# Side-chain substitutions in a nanobody directed at sigma-70

The target was RNA polymerase subunit sigma-70 from Microbacteriaceae, possibly a single domain of it.

Target sequence: MDESPSDAALWLEAVSGTESSFGVVYDRYRRHIFRKAYARVRNVHDAEDVVAMVFLEAWRKRSEVRFVDGSLRPWLLVVTVNVTLNRERTDRRYRRLLSKLPAGEHVPDASTAVHDMIEHQESAADIQVAMAKLSAAEQRIVELCLVEELPLAAAAAALDIPVGTVKSRLHRARKRLRVELGTTLTAREVPS

Starting nanobody, numbered sequentially along the chain: QVQLQESGGGLVQAGGSLRLSCAASGSIFSSLVMDWDRQAPGKQRELVATIYSSGITFYADSVKGRFTISRDNAKNTVYLQMNSLKPEDTAVYYCNAWRFDPSLRLLDYWGQGTQVTVSS

Computed backbone of the complex, before any changes:
């Protein structure tokens, strides 16, 4: 039943030179990362570039990996959020490599992810506008703790910061989001 | 499709206590962030207290030290224990449940409210 290799085992094999192990990690996470990217950029081509940049950044930072209970997921989510927040800078770093990648028209999982997201995207624009008004540190906390629902301890470990810092940033981010979203929330569900 | 029902409101003398309850229906209660809000006549709705799915709590400065939020996931219920009540606490108190889904959509549910009146 649990015959799949762990993230830690695959990562260590990939770093030691076994390229196929990196491909397995890529396949495990690429669809989820694509959905996160597409929610922000709303363009298939740009979202595919973000996925590529995430894995290029993860490889560049491979010696800084932080497994949480054997999982790469929390740390890879941190890389994803950082690439997304610093997209222009990251794009400049990888521009030549990105121009050589084929369009993802023959990648079945990407097409499926786009269809799913088109059906659910109407409220996402309001959330993204509100999130853009948070500091980068607060945006990371919202993405990890509220969107991805990582336990605070896992987010703290993945970010390499104290749990107390995660708690205080979450509090501030929630207060700010409440202000930015409050008119919409108040107007929709308050009994007259 | 979560439905929220507040209870426990009423009239109380200043310095008194009340315990509000918010019962939730639906299968996702344990994943929701739960807030208590209040709205006094002619004023904007104000966040009073939050309890996250992890159990972490936060309070508005005006109620810190006097109010306590707690949750019981087995009973799908969140509570607001209100001590040392002041006339300024007079308001309709609303229970709110929310979370983001993976597509960044806000799932947001509100109760009908329960009146709290603090007489001087």
């Amino acid at each position: 039943m649990d015959e799949s290799p762990s993230d830690a085992a695959l990562w260590l094999e990939a770093v030691s030179g076994t390229e196929s192990s990196f491909g397995v990690v890529y396949d495990r996470y690429r669809r989820h990362i694509f959905r996160k990217a597409y929610a922000r950029v709303r363009n298939v081509h740009d979202a595919e570039d973000v996925v590529a940049m995430v894995f290029l950044e993860a490889w560049r930072k491979r010696s800084e990996v932080r497994f949480v209970d054997g999982s790469l997921r929390p740390w890879l989510l941190v890389v994803t959020v950082n690439v997304t927040l610093n997209r222009e800078r990251t794009d400049r770093r990888y521009r030549r490599l990105l121009s050589k990648l084929p369009a993802g028209e023959h990648v079945p999982d990407a097409s499926t992810a786009v269809h799913d997201m088109i059906e659910h995207q109407e409220s996402a624009a309001d959330i993204q506008v509100a999130m853009a008004k948070l500091s980068a540190a607060e945006q990371r906390i919202v993405e990890l703790c509220l969107v991805e629902e990582l336990p605070l301890a896992a987010a703290a470990a993945a970010l390499d910061i104290p749990v107390g810092t995660v708690k205080s940033r979450l509090h501030r981010a929630r207060k700010r989001l409440r202000v930015e979203l409050g008119t919409t929330l108040t107007a929709r569900e308050v009994p007259s | 499709q979560v439905q929220l029902q507040e209870s426990g409101g009423g009239l109380v003398q200043a310095g008194g206590s009340l315990r509000l309850s918010c019962a939730a229906s639906g299968s996702i209660f344990s994943s929701l962030v739960m807030d208590w809000d209040r709205q006094a006549p002619g004023k904007q709705r104000e966040l009073v207290a939050t309890i996250y799915s992890s159990g972490i709590t936060f309070y508005a400065d005006s109620v810190k030290g006097r109010f306590t939020i707690s949750r019981d996931n087995a009973k799908n219920t969140v509570y607001l224990q209100m001590n040392s009540l002041k006339p300024e606490d007079t308001a309709v108190y609303y229970c709110n449940a929310w979370r983001f889904d993976p597509s960044l959509r806000l799932l947001d549910y509100w109760g009908q409210g329960t009146q709290v009146t603090v007489s001087s």

All structures and binding effects described here were computed and would need to be confirmed by experiment.

## Hydrophobic contacts of CDR3 and CDR2

In the first step, the L104I variant showed reduced predicted binding relative to the starting design, the initial baseline. Leu104, in CDR3, had rested against the target's Ala39 and Val147, whereas the variant could not be placed reliably. Isoleucine branches closer to the backbone, so shape may have mattered as well as hydrophobicity.

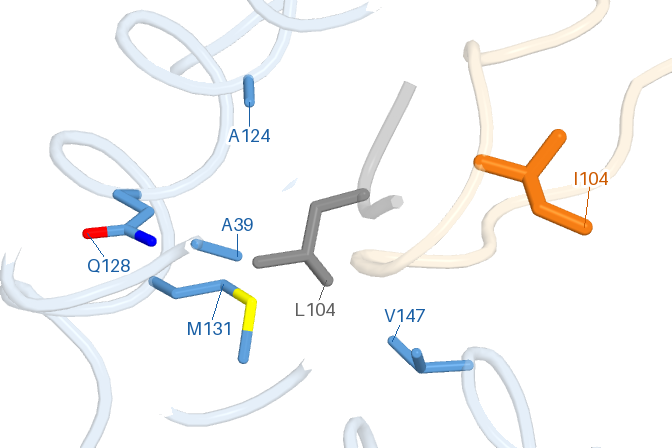
L104I laid onto the earlier pose near target Ala39 and Val147, with the old side chain gray, the new one orange and target residues blue. The close-ups each come from a single predicted structure, whose polar contacts are dashed; the text counts only contacts that most of the models share.

W98Y was predicted to leave the nanobody a far poorer binder than the baseline. Trp98 of CDR3 had lain against target Leu146 and Arg174, and no dependable pose emerged with tyrosine. The broad indole ring was probably better able to cover both a leucine and the long arginine side chain.

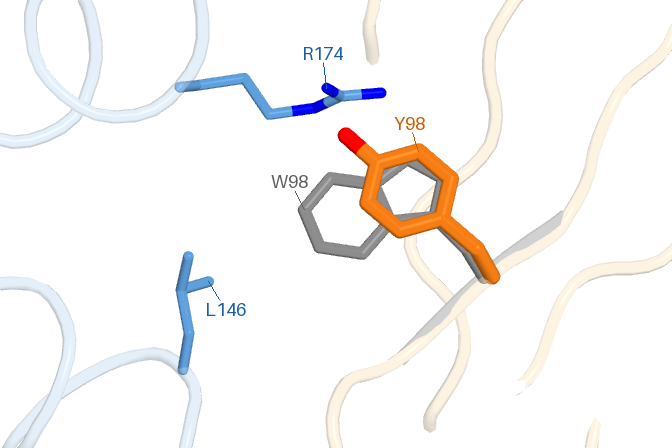
W98Y laid onto the earlier pose, beside target Leu146 and Arg174.

Relative to the baseline, Y52F weakened the modelled association. Tyr52 of CDR2 had contacted target Leu146, Leu170 and Arg174; with phenylalanine, the placement became uncertain. Only the hydroxyl had been removed, suggesting that this partly polar site favored a ring capable of hydrogen bonding.

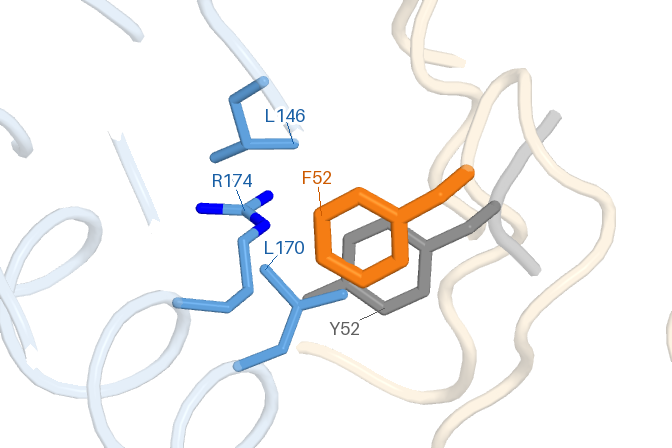
Y52F with target Leu146, Leu170 and Arg174.

Predicted affinity decreased when S54A, S103A and L106I were introduced together. Ser54 of CDR2 had made no persistent contact. In CDR3, Ser103 had grazed target Arg35, His120 and Ala124, and Leu106 had brushed Ser123, Ile127 and Leu185. The variant lacked a reliable pose, and no single substitution could be blamed.

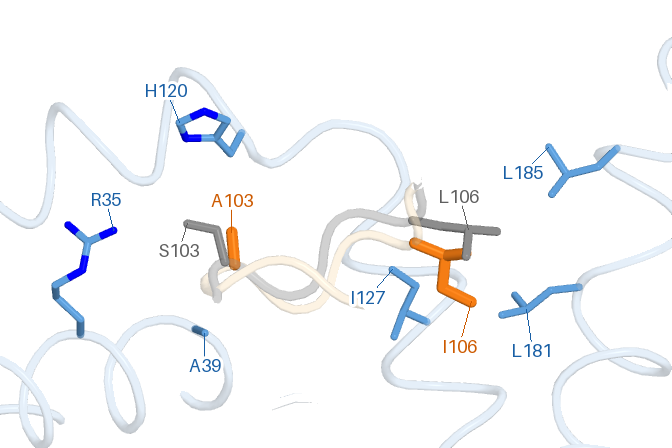
S103A and L106I among target Arg35, His120, Ile127 and Leu185.

F100W was classed as affinity-reducing in the prediction. Phe100 of CDR3 had occupied a hydrophobic patch formed by target Ile127, Leu146, Val147 and Leu177. Tryptophan gave no well-defined complex, perhaps because its larger ring crowded the site.

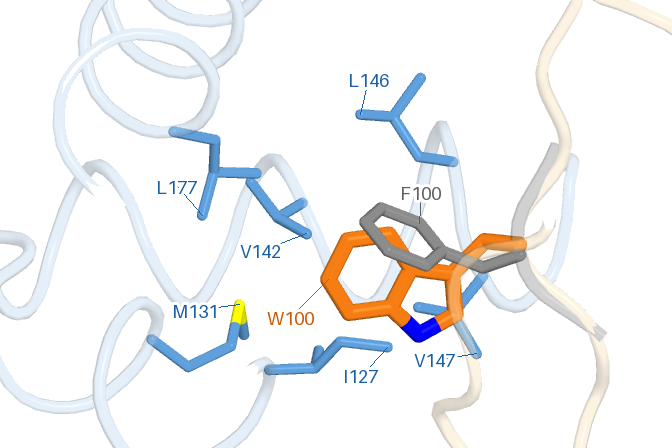
F100W with target Ile127, Leu146, Val147 and Leu177.

The F100L variant showed greatly improved predicted binding and became the baseline. Leu100 touched only Ile127 and Val147 of that patch, but the pose shifted. The binder's Ser53 gained a hydrogen bond to target Glu149, while its Arg99 packed against Glu149 and hydrogen bonded to the Val147 backbone. The binder's Leu104 lost contact with Val147. A smaller side chain at position 100 plausibly let the neighboring polar groups settle closer to the target.

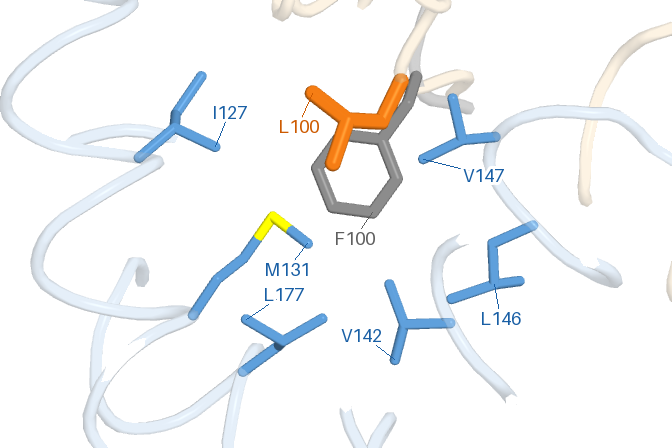
F100L with target Ile127, Leu146, Val147 and Leu177.

## Flanking contacts and the target's arginines

Against this new baseline, R105N was predicted to give a poorer binder. Asn105 in CDR3 lay against target His120, as arginine had. Elsewhere, however, the hydrogen bonds from binder Arg99 to target Val147 and from the binder's Ser103 backbone to His120 disappeared, as did the contact of binder Leu106 with target Leu185. In this background, arginine may have helped to position the loop.

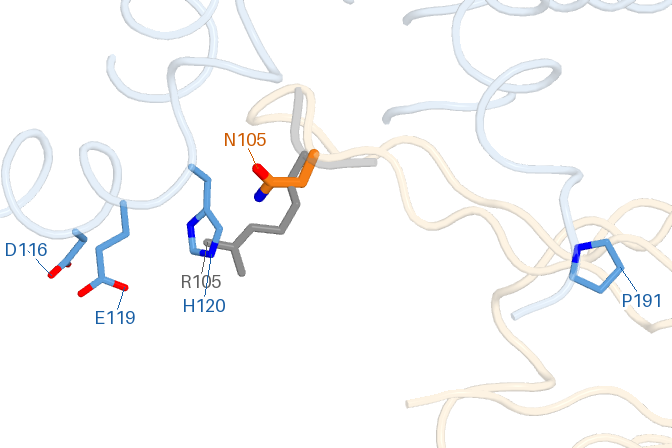
R105N near target Asp116, Glu119 and His120.

I56L did not appreciably alter the modelled association and was not retained at this step. In CDR2, isoleucine had contacted target Leu152, and leucine reached Lys167 as well, while the binder's Ser53 lost its hydrogen bond to target Glu149. Either aliphatic isomer appeared to suit the site.

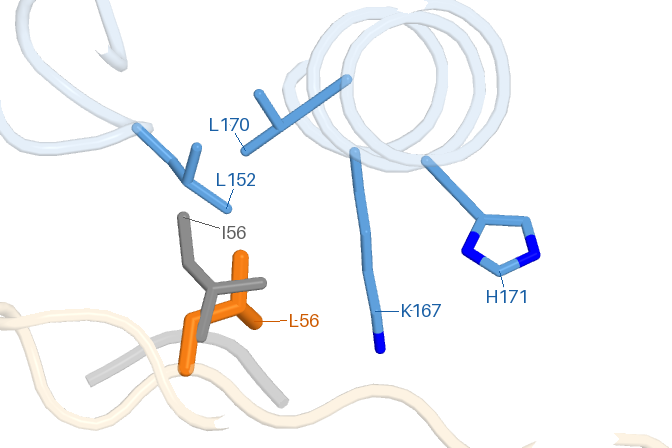
I56L beside target Leu152 and Lys167.

Computed affinity fell sharply following D35N. The binder's Asp35, in CDR1, had formed salt bridges with target Arg174 and Arg178, and the variant had no trustworthy pose. Asparagine has nearly the same shape but no charge, which pointed to charge pairing as a principal anchor.

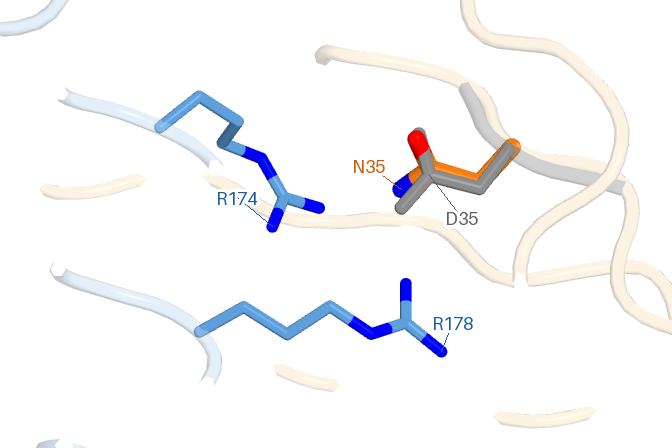
D35N laid onto the earlier pose, facing target Arg174 and Arg178.

The prediction placed R105S in the affinity-reducing class. Where arginine had packed against target His120, serine only skimmed His120 and Ile127. The hydrogen bonds from binder Ser53, Arg99 and Ser103 to target Glu149, Val147 and His120, respectively, were lost. Shortening this side chain again seemed to disturb its neighbors.

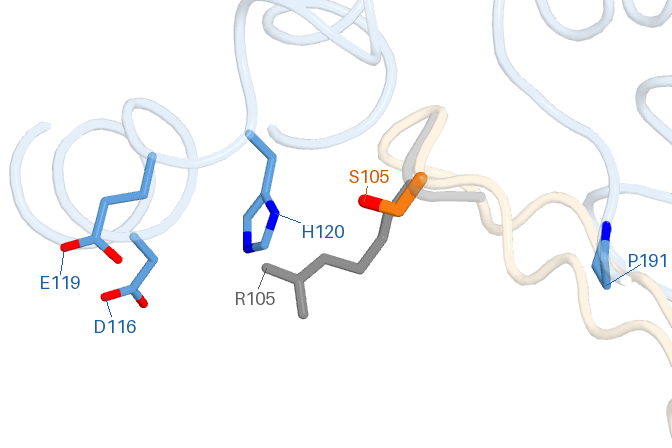
R105S near target Asp116, Glu119 and His120.

## The loops and their margins

The variant combining T57G, N96D and Y109N showed greatly reduced predicted binding. Thr57 of CDR2 had only grazed target Lys167. In CDR3, Asn96 had lightly touched target Arg174, and Tyr109 had no stable partner. The variant could not be positioned with confidence, and these sparse contacts did not explain so large a loss. Altered loop conformation was one possibility.

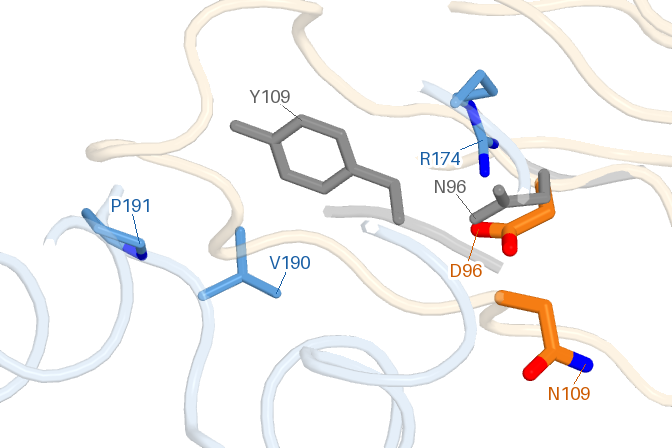
N96D and Y109N laid onto the earlier pose, with target Arg174, Val190 and Pro191.

Together, S31N, Y52F and L100Y were predicted to make a poorer binder than the baseline. The nanobody adopted a different pose. Its residue 31, in CDR1, exchanged a slight contact with target Glu149 for one with Val44. Residue 52 left Leu146, Leu170 and Arg174 for Glu48 and Val51, and residue 100 left Ile127 and Val147 for Arg31 and Arg35. The result was consistent with the earlier cost of Y52F and of a bulky ring at position 100, although it isolated neither.

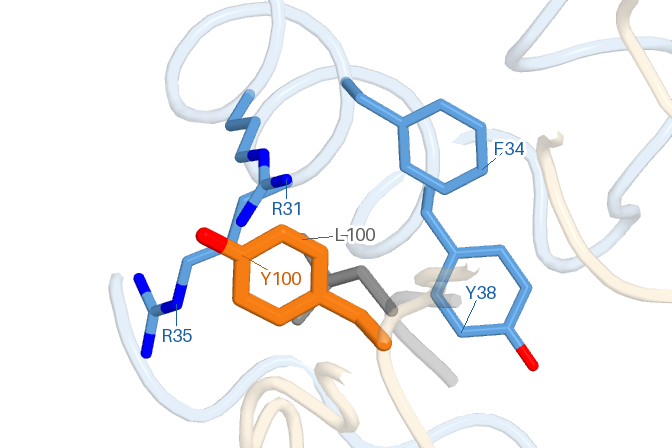
L100Y with the old binder laid onto the new pose, near target Arg31, Phe34, Arg35 and Tyr38.

P102S weakened the predicted association relative to the baseline. Pro102 of CDR3 had packed against target His32, Lys36 and Val147, with a backbone hydrogen bond to Arg40; serine merely brushed Ala39 and Val147. The binder's Ser53 also lost its bond to target Glu149, and its Arg99 lost both the Val147 bond and its packing against Glu149. Proline probably supplied rigidity as well as a nonpolar surface.

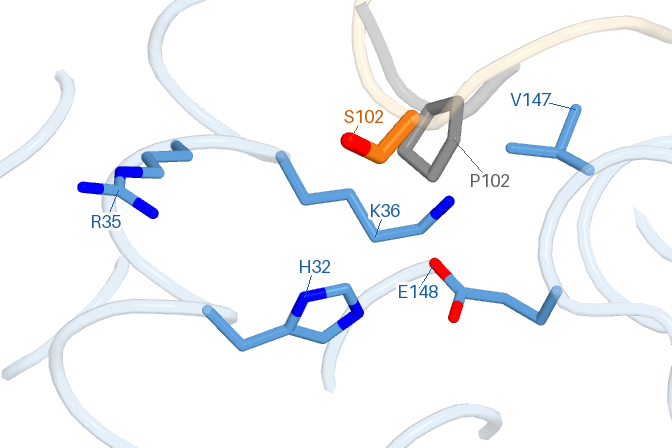
P102S among target His32, Arg35, Lys36, Val147 and Glu148.

Predicted affinity increased following L107Y, which was carried into the baseline. Neither side chain at this CDR3 position made steady contact with the target. Binder Trp98 gained a contact with target Leu177 and binder Arg105 a hydrogen bond to His120, while binder Leu106 lost touch with Leu185. The benefit was presumably indirect, perhaps arising through the shape of the loop.

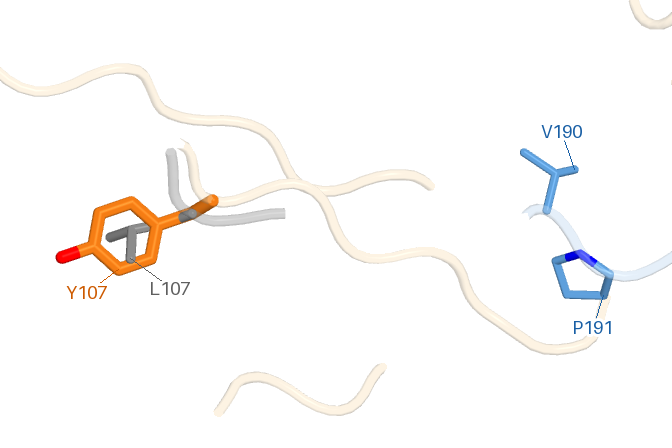
L107Y with target Val190 and Pro191.

The combination of I56L, S103M and R105N was classed as affinity-enhancing in the prediction and became the baseline. Leu56 again added target Lys167 to the Leu152 contact. Met103 still packed against target Arg35 but lacked the hydrogen bonds that Ser103 had made to Arg35 and His120. Asn105 only grazed target His120, giving up arginine's bonds to that residue and to the Asp116 backbone.

Elsewhere, binder Val33 gained contact with target Arg174, binder Thr50 met target His171, and binder Tyr52 hydrogen bonded to that histidine. Binder Ser53 lost its bond to target Glu149, and binder Pro102 its contact with Lys36. Alone, in an earlier background, I56L had been neutral and R105N unfavorable. Met103 was never tested separately, so the gain could be credited only to the combination.

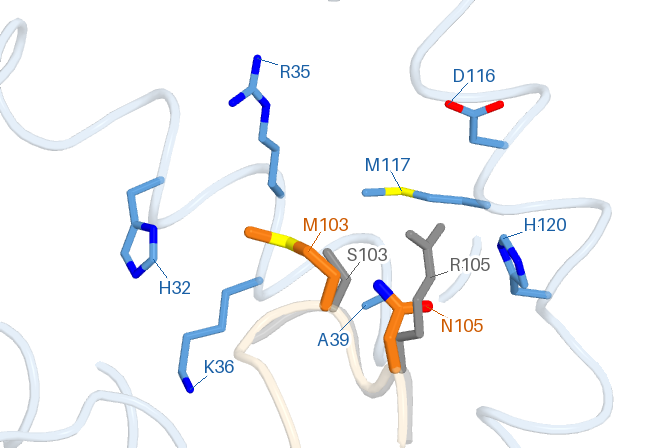
S103M and R105N near target Arg35, Asp116 and His120.

## The interface as a whole

The best design carried I56L, F100L, S103M, R105N and L107Y. It was predicted to bind far better than the starting nanobody, with a confidently modelled interface.

Final sequence: QVQLQESGGGLVQAGGSLRLSCAASGSIFSSLVMDWDRQAPGKQRELVATIYSSGLTFYADSVKGRFTISRDNAKNTVYLQMNSLKPEDTAVYYCNAWRLDPMLNLYDYWGQGTQVTVSS

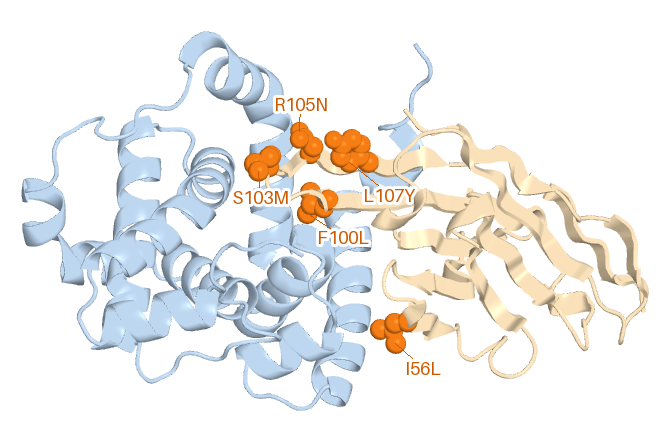
The final complex, with the target pale blue, the binder pale orange and side chains differing from the start shown as orange spheres.

The predictions favored a binder that met the target's Arg174 and Arg178 with negative charge, from Asp35 and the untested framework residue Asp37. They favored tryptophan at binder position 98, against target Leu146, Arg174 and Leu177, and tyrosine at 52, with its ring against Leu146 and Leu170 and a hydrogen bond to His171. Binder Arg99, also untested, paired with target Glu149.

In CDR3, the models preferred leucine at 100 against target Ile127 and Val147, proline at 102 beside His32 and Val147, leucine at 104 near Ala39, and tyrosine at 107 despite its lack of direct contact. Position 56 in CDR2 accepted either leucine or isoleucine, while the preference at 105 appeared to depend on the surrounding sequence. The predictions argued against neutralizing Asp35, shrinking Trp98, removing the Tyr52 hydroxyl, placing an aromatic ring at 100, exchanging Pro102 for serine or Leu104 for isoleucine, and shortening Arg105 on its own.